The target was mouse Norrin, a secreted cystine-knot protein that activates Wnt signalling through Frizzled-4. The binder was an antibody Fv, numbered here sequentially along each chain.

Norrin: KTDSSFLMDSQRCMRHHYVDSISHPLYKCSSKMVLLARCEGHCSQASRSEPLVSFSTVLKQPFRSSCHCCRPQTSKLKALRLRCSGGMRLTATYRYILSCHCEECSS

Starting design: VH: EVQLVQSGAEVKKPGSSVKVSCKASGYTFTKYKIHWVRQAPGQGLEWIGEIIPIVGVAKYNQKFKDRATLTVDKSTSTAYMELSSLRSEDTAVYYCAREDLDDDDGIFDVWGQGTLVTVSS VL: DIQMTQSPSSVSASVGDRVTITCKASQSVYKFLAWYQQKPGKSPKLLIYKEKGLQSGVPSRFSDSGSGTDFTLTISSLQPEDFATYFCQQLFDKPITFGGGTKVEIK

Here is the predicted structure of the unmutated complex.
Amino acid sequence: KTDSSFLMDSQRCMRHHYVDSISHPLYKCSSKMVLLARCEGHCSQASRSEPLVSFSTVLKQPFRSSCHCCRPQTSKLKALRLRCSGGMRLTATYRYILSCHCEECSS
Amino acid sequence: EVQLVQSGAEVKKPGSSVKVSCKASGYTFTKYKIHWVRQAPGQGLEWIGEIIPIVGVAKYNQKFKDRATLTVDKSTSTAYMELSSLRSEDTAVYYCAREDLDDDDGIFDVWGQGTLVTVSS
Amino acid sequence: DIQMTQSPSSVSASVGDRVTITCKASQSVYKFLAWYQQKPGKSPKLLIYKEKGLQSGVPSRFSDSGSGTDFTLTISSLQPEDFATYFCQQLFDKPITFGGGTKVEIK
């Protein structure tokens, strides 16, 4: 490989902020711009499948596979409240991502 | 000690643009929305728009959508409001104000001191 | 857009007087309304957010009433420091809109 800094350019698994406009589909409520976070980016141990060499009479696992996914590591529970007709507040909850990491993909 | 300090008064000709700054101090800049509101002489307040500093996403009053631009510089904790194609009726004091992102009550707990923009020929 | 109409535009009163200021919304804003005080040459200061009540440091002579479309701010016993302009703000929907203001002058 030529330059490792070239390969690390903004592509690594990390947290990124974004905004979504949240409204309620059924009730008359004002919409709300909500600051959210997502995990995006590449993990250094990309998906790989390699042949397994076995001296067993049965080769049950012909390939060894691994992959890593950019996923939330830590998060906290947050709530948002919308202002709705009748003077009521409707509450929704969500996980606000605090950090991201690479971990093995479950499937 | 929480402050929003705005740039000084400006005199502009019709058709030109103005850019007002609003420097925040004494708090975590990215935890609050910044709103811009103006007040024409002897009149009430008019909401121009809001911006979420950490992502730079703005929402505007439809009245100003084509002429106003809200931006931030996170490294200096400064918000900016630019208004283009100025007319005499844009003469007003322009305020920045903050709103807690988590509370999002629509109320403004800290205001800048205001910036008088005068548009005259 | 929800229009806020405020009356009177000005009032002259003596220290100790009871002053009332009204604010009408073009459509129901339910209880989502706030009142601000603005002294000459200064930025506005929040007095009352109807959903939460009086703000810290605001004298108890300030009170509000109403819901829906009709709202009233009352100063029960006017003091010299209450010389200011007062604005209502609806908080139900965007764009945020304000009343035209009421200037309270001390005789």

The site lay mostly on Norrin's strands. It included a largely nonpolar patch (His17, Val19, Met33, Leu35), several basic residues (Lys32, Lys78, Arg81, Arg83, Arg89) and a turn around Gly86. All structures and outcomes below were computed, and none was measured in a laboratory. Antibody residues are labelled by chain, and unlabelled residues are Norrin's.

## Round 1

All told, the variant with heavy-chain Lys33 to Val and Asp104 to Glu was predicted to bind much like the starting design. The longer glutamate traded a salt bridge with Lys32 for one with Arg89 and reached Leu80 and Arg81, while the valine lost a marginal contact with Met33. Neither mutation was kept.

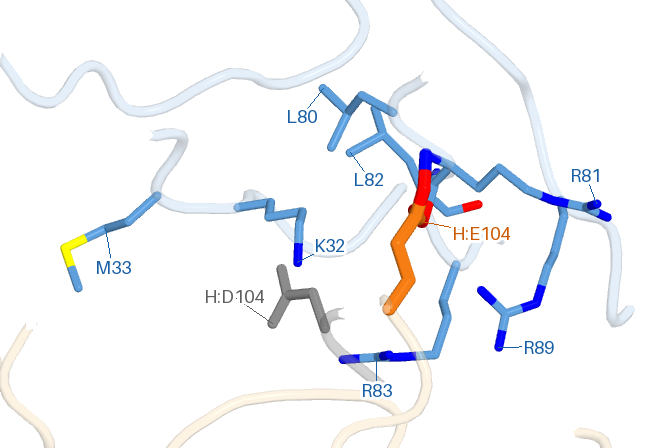
Heavy-chain Asp104 to Glu (old side chain gray, new orange), with Norrin's Lys32, Leu80, Arg81 and Arg89 in blue. These views use one predicted model apiece and draw its polar contacts as dashes; the text goes by what most predictions agree on, which may be fewer bonds.

## Round 2

Relative to the starting design, light-chain Tyr30 to Asn, Glu51 to Asp and Leu91 to Asp left predicted binding about level. None of the new residues held a steady contact, where the originals had engaged the turn, Arg89 and Arg83. The antibody adopted a different pose, so the tie said little about the original contacts, and the mutations were dropped.

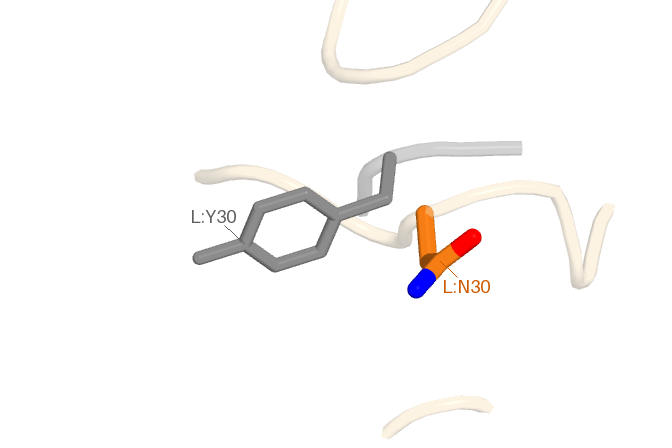
Light-chain Tyr30 to Asn, with the old binder laid onto the new pose and no Norrin residue close enough to draw.

## Round 3

With heavy-chain Lys33 to Ile and Lys59 to Tyr, predicted binding deteriorated. The first lysine had grazed Met33 and the second had rested against it. No reliable pose emerged to show which mutation was responsible.

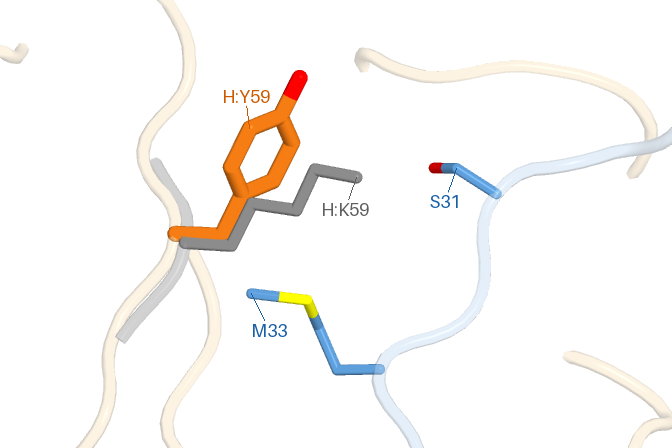
Heavy-chain Lys59 to Tyr, with Norrin's Ser31 and Met33.

## Round 4

As for light-chain Phe32 to Gln, Glu51 to Tyr and Phe92 to Gln, the antibody was predicted to bind worse. The two rings had covered Arg83, Cys84 and Gly87, and the glutamate had paired with Arg89. Flexible, polar glutamines may have replaced those flat surfaces poorly, but the new pose was uncertain.

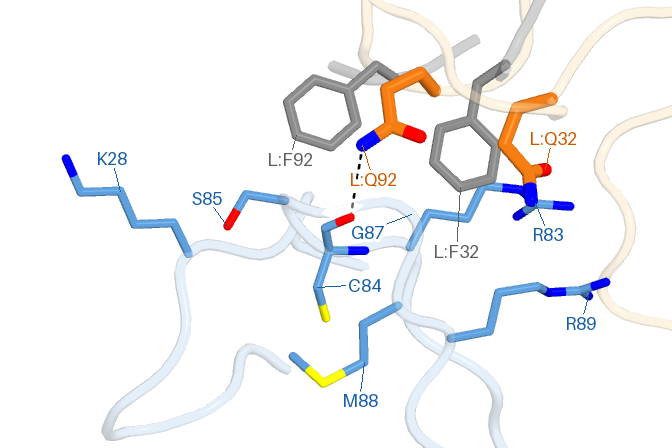
Light-chain Phe92 to Gln and Phe32 to Gln, with Norrin's Arg83, Cys84 and Gly87.

## Round 5

Overall, heavy-chain Ile54 to Ser and Asp105 to Glu, with light-chain Glu51 to Tyr, made little difference to predicted binding. The serine gave up packing against His17 and most of its contact with Leu35, while the new glutamate bridged Arg81 as well as Arg89. The tyrosine replaced a salt bridge to Arg89 with packing and a hydrogen bond to the Gly87 backbone. Gains and losses may have cancelled, and the starting design stayed.

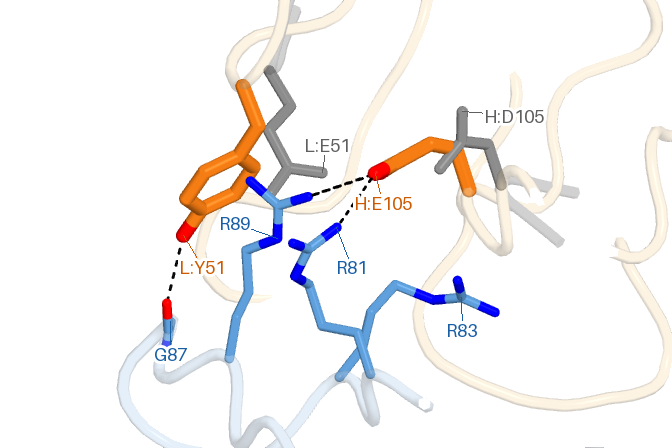
Heavy-chain Asp105 to Glu and light-chain Glu51 to Tyr, with Norrin's Arg81, Arg83, Gly87 and Arg89.

## Round 6

Relative to the best design so far, light-chain Gln27 to Asp and Tyr30 to Asn weakened the modelled interaction. The glutamine had made no steady contact, whereas the tyrosine had lain across Ser85, Gly86 and Gly87. Losing the ring seemed the likelier cause, though there was no dependable pose to check.

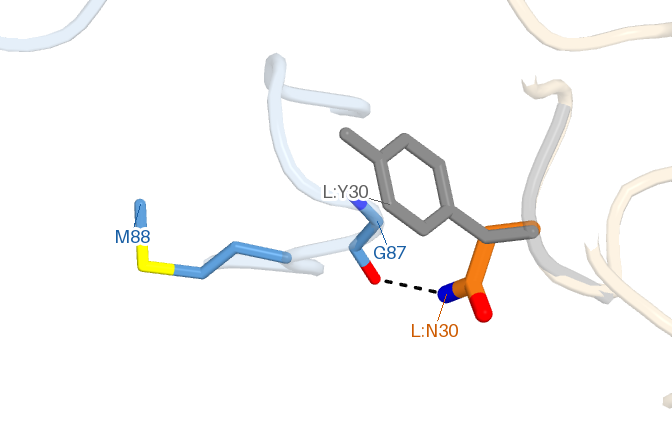
Light-chain Tyr30 to Asn, with Norrin's Gly87 and Met88 and the old binder laid onto the new pose.

## Round 7

With heavy-chain Lys59 to His and Asp105 to Val, plus light-chain Tyr30 to Ser, predicted binding fell sharply. The original side chains had supplied packing against Met33, a salt bridge to Arg89 and cover for the turn. With all three changed, the antibody could not be placed with confidence.

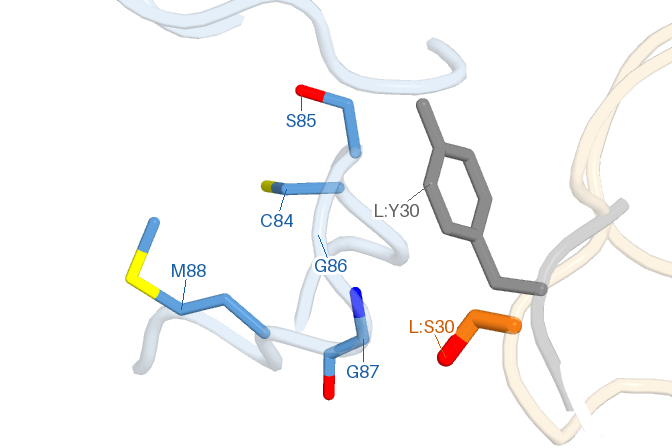
Light-chain Tyr30 to Ser, with Norrin's Cys84 through Met88.

## Round 8

After light-chain Tyr30 to Thr, Phe32 to Tyr and Glu51 to Trp, the antibody was expected to bind far worse. The old residues had held the turn, Arg83 and Arg89. Lost packing, lost charge or crowding could each have contributed, but the pose was too uncertain to tell.

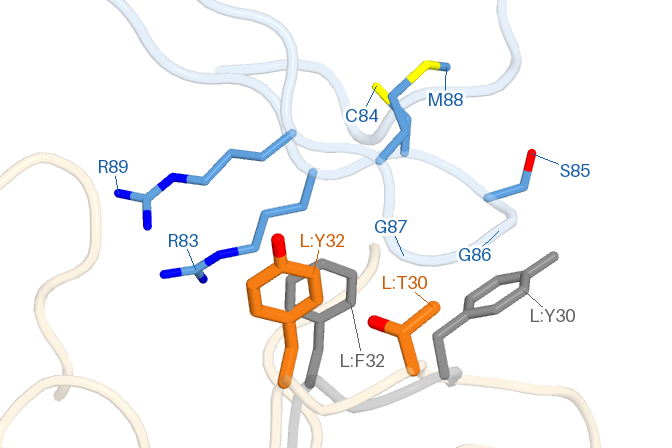
Light-chain Tyr30 to Thr and Phe32 to Tyr, with Norrin's Arg83 through Arg89.

## Round 9

All told, the variant with light-chain Tyr30 to Asn and Leu91 to Tyr was predicted to bind more weakly. It removed the ring from the turn and enlarged a residue that had made a backbone hydrogen bond with Arg83. No trustworthy pose was available to separate these effects.

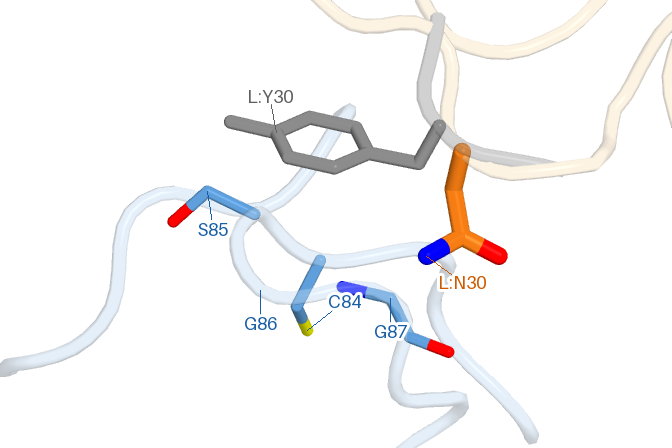
Light-chain Tyr30 to Asn, with Norrin's Cys84 through Gly87.

## Round 10

Against the best design so far, heavy-chain Asp104 to Tyr with light-chain Lys31 to Ser and Leu91 to Gln made the computed interaction neither stronger nor weaker. The tyrosine lay against Lys32 and Leu80 but gave up the Lys32 salt bridge, while the serine and glutamine only brushed Gly87 and Arg83. A new bridge from light-chain Glu51 to Arg83 may have helped compensate. Nothing was carried forward.

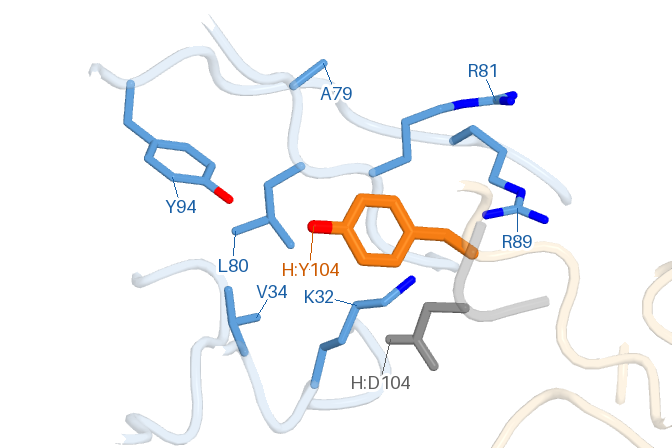
Heavy-chain Asp104 to Tyr, with Norrin's Lys32, Leu80 and Arg89.

## Round 11

With heavy-chain Ile52 to Leu and light-chain Lys31 to Gly and Ile96 to Ser, predicted binding slipped slightly. The leucine kept Met33 but lost Val19, and nearby heavy-chain residues let go of His17, suggesting a looser fit on the nonpolar patch. The glycine lost contact with Gly87, and light-chain position 96 had no steady contact before or after.

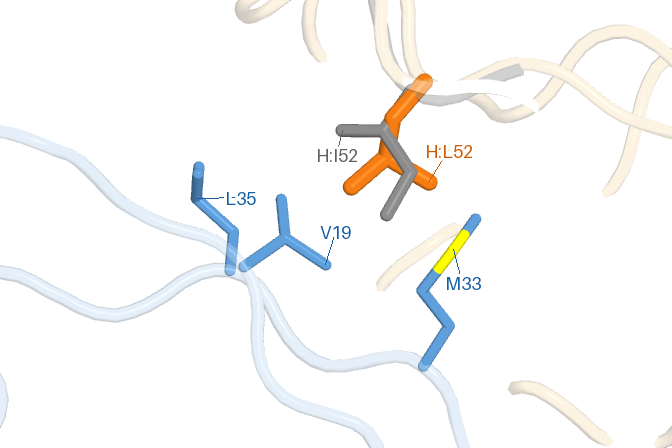
Heavy-chain Ile52 to Leu, with Norrin's Val19, Met33 and Leu35.

## Round 12

As for heavy-chain Gly106 to Asp and light-chain Phe92 to Tyr, the antibody was predicted to bind slightly better. The aspartate formed a salt bridge with Arg83, which the glycine had hardly reached, while the tyrosine repeated the phenylalanine's contacts. The added charge pair was the more plausible cause, though it was not tested alone. Both mutations were carried forward.

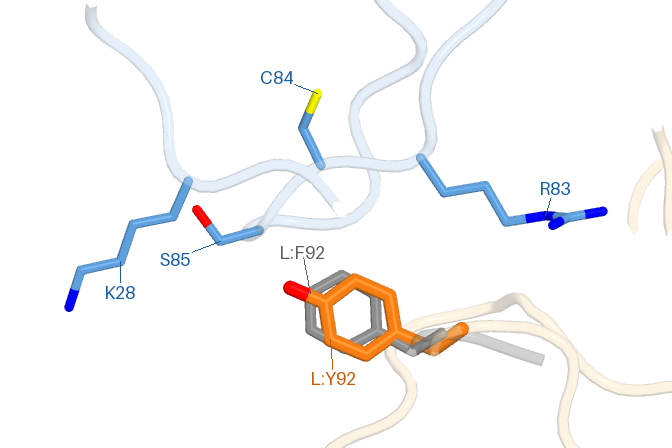
Light-chain Phe92 to Tyr, with Norrin's Lys28, Arg83, Cys84 and Ser85.

## Round 13

Overall, the variant with light-chain Phe32 to Trp and Tyr92 to Phe was predicted to bind more strongly. The larger indole kept Arg83, Gly87 and Arg89, reached Met88 and gave the Cys84 backbone a hydrogen bond that a phenyl ring cannot donate. The restored phenylalanine lay against Lys28, Cys84 and Ser85, giving up Ser30 and Arg83. This became the best design so far.

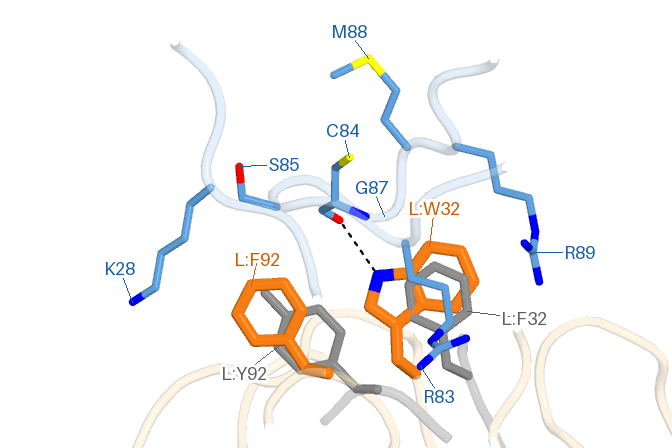
Light-chain Phe32 to Trp and Tyr92 to Phe, with Norrin's Lys28, Arg83, Cys84, Met88 and Arg89.

## Round 14

Relative to that design, light-chain Trp32 to Tyr and Leu91 to Glu made the modelled interaction far weaker. The glutamate added salt bridges to Arg83 and Arg89, but the tyrosine lost Gly87, Met88 and the Cys84 hydrogen bond, bonding to Arg89 instead. The extra charge pairs apparently could not offset a poorer fit beside the turn.

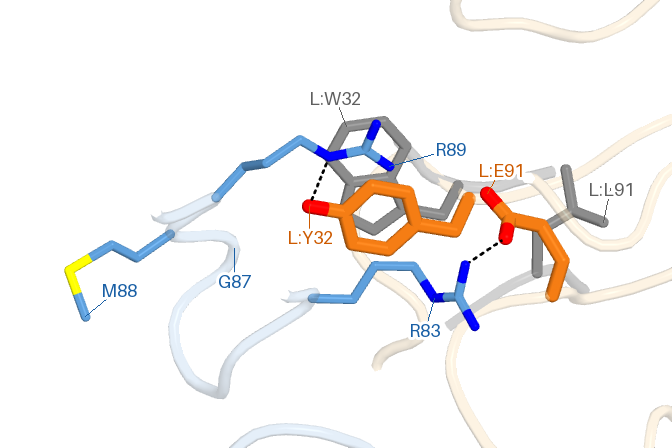
Light-chain Trp32 to Tyr and Leu91 to Glu, with Norrin's Arg83, Gly87, Met88 and Arg89 and the old binder laid onto the new pose.

## Round 15

With heavy-chain Ile52 to Val and light-chain Trp32 to Phe, predicted binding held steady. The valine preserved contact with Val19 and Met33. The phenylalanine kept only Arg83 and Gly87, so the indole's extra contacts appeared dispensable in this pairing. The round 13 design stayed.

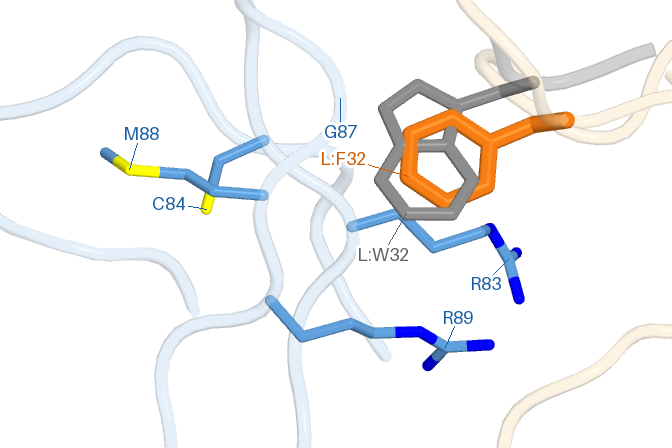
Light-chain Trp32 to Phe, with Norrin's Arg83, Cys84, Gly87, Met88 and Arg89.

## Round 16

After heavy-chain Val55 to Ser and light-chain Tyr30 to Ser and Trp32 to His, the antibody was expected to bind far worse. The valine had touched His17 and Leu35, and the two rings had covered the turn. Smaller, more polar side chains probably cost packing in both areas, although no reliable pose emerged.

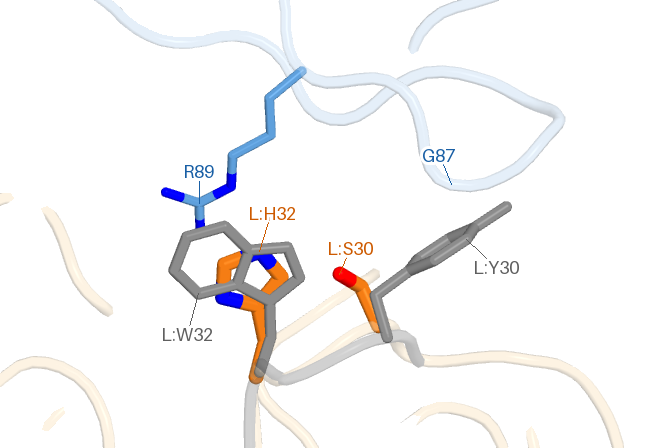
Light-chain Trp32 to His and Tyr30 to Ser, with Norrin's Gly87 and Arg89 and the old binder laid onto the new pose.

## Round 17

All told, heavy-chain Ile52 to Val and Asp103 to Leu, with light-chain Trp32 to Phe, gave weaker predicted binding. Only the leucine distinguished this variant from round 15, which pointed to it as the cause. It scarcely reached Lys32, where the aspartate had made a backbone hydrogen bond, and heavy-chain Asp105 lost its bridge to Arg89. A nonpolar residue probably suited these basic surroundings less well.

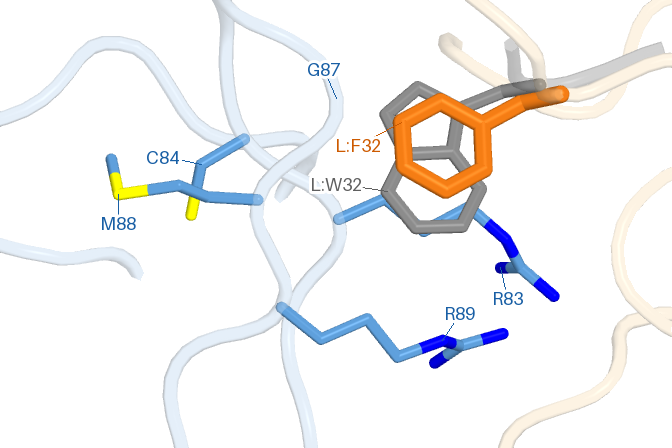
Light-chain Trp32 to Phe, with Norrin's Arg83, Gly87 and Arg89.

## Round 18

Against the best design so far, heavy-chain Val55 to Gln and Leu101 to Trp, with light-chain Tyr49 to Gln, weakened the computed interaction. Heavy-chain Gln55 gained a hydrogen bond to His17, but the tryptophan found no steady partner where leucine had grazed Leu35. The tyrosine's hydrogen bond to Arg89 disappeared, as did the bridge from heavy-chain Asp102 to Lys78. These losses may have outweighed the gains.

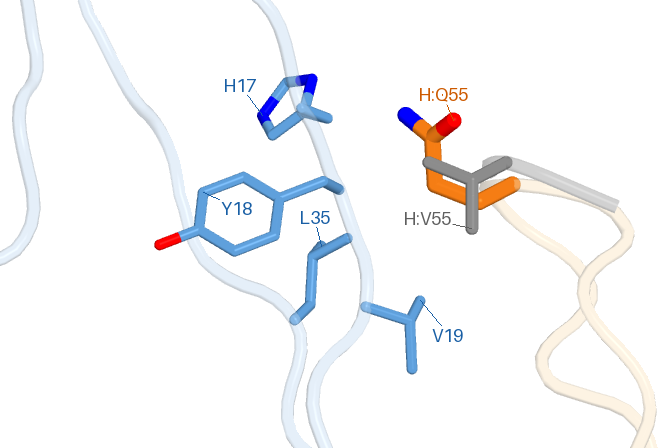
Heavy-chain Val55 to Gln, with Norrin's His17, Tyr18, Val19 and Leu35.

## Round 19

With heavy-chain Lys33 to Phe and Ile54 to Ala, plus light-chain Leu91 to Glu, predicted binding improved. The phenylalanine settled against Lys32 and Met33, and heavy-chain Glu99 gained a salt bridge to Lys32, perhaps helped by the removal of a nearby positive charge. The alanine gave up most contact with His17 and Leu35. The new glutamate bridged to Arg83, and its presence here suggested that the tyrosine, or the pairing, had been the problem in round 14. All three mutations were kept, with their separate contributions unresolved.

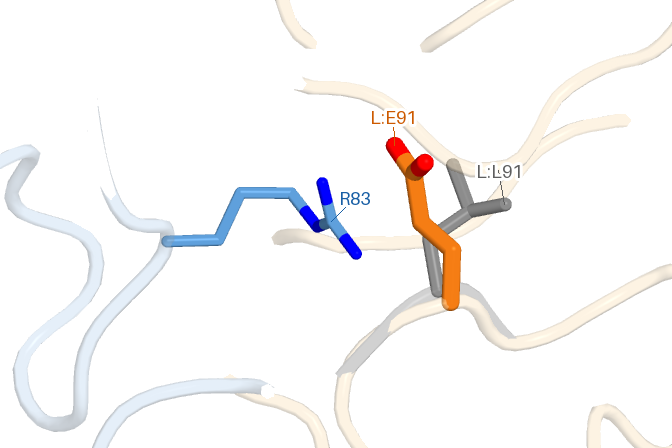
Light-chain Leu91 to Glu, with Norrin's Arg83.

## The resulting design

The round 19 design was the best overall. It carried heavy-chain Lys33 to Phe, Ile54 to Ala and Gly106 to Asp, with light-chain Phe32 to Trp and Leu91 to Glu. It was predicted to bind far better than the start, with moderate confidence in its modelled interface.

Final design: VH: EVQLVQSGAEVKKPGSSVKVSCKASGYTFTKYFIHWVRQAPGQGLEWIGEIIPAVGVAKYNQKFKDRATLTVDKSTSTAYMELSSLRSEDTAVYYCAREDLDDDDDIFDVWGQGTLVTVSS VL: DIQMTQSPSSVSASVGDRVTITCKASQSVYKWLAWYQQKPGKSPKLLIYKEKGLQSGVPSRFSDSGSGTDFTLTISSLQPEDFATYFCQQEFDKPITFGGGTKVEIK

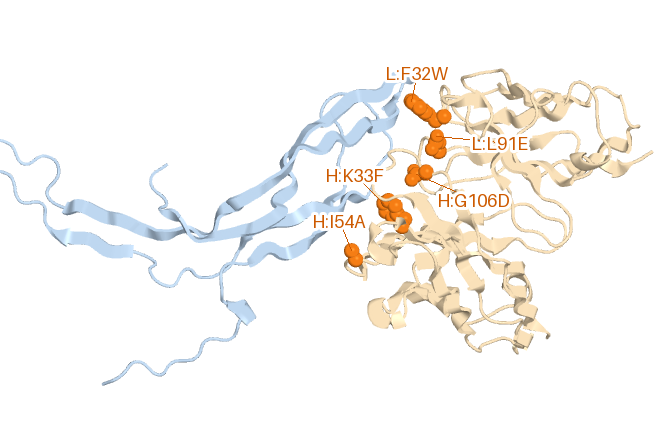
The final complex, with Norrin pale blue, the antibody pale orange and side chains that differ from the start as orange spheres.

## What Norrin wanted from a binder

The predictions favored acidic side chains facing Norrin's basic ones. Heavy-chain Glu99, Asp102, Asp105 and Asp106, with light-chain Glu51 and Glu91, paired with Lys32, Lys78, Arg81, Arg83 and Arg89. Leucine in place of heavy-chain Asp103 was disfavored, whereas variants with glutamate or tyrosine at heavy-chain position 104 held level.

Around the turn, they favored aromatic rings at light-chain positions 30, 32 and 92. Every variant lacking light-chain Tyr30 either fared worse or changed pose. Light-chain position 32 accepted tryptophan or phenylalanine, while variants with tyrosine, histidine or glutamine there all did worse, though always alongside other mutations.

On the nonpolar patch, the favored design used hydrophobic heavy-chain Phe33, Ile52, Val55 and Val57, with a small residue tolerated at heavy-chain position 54. Above all, the predictions argued against trading the light-chain rings for small polar residues, or adding salt bridges at the expense of packing beside the turn.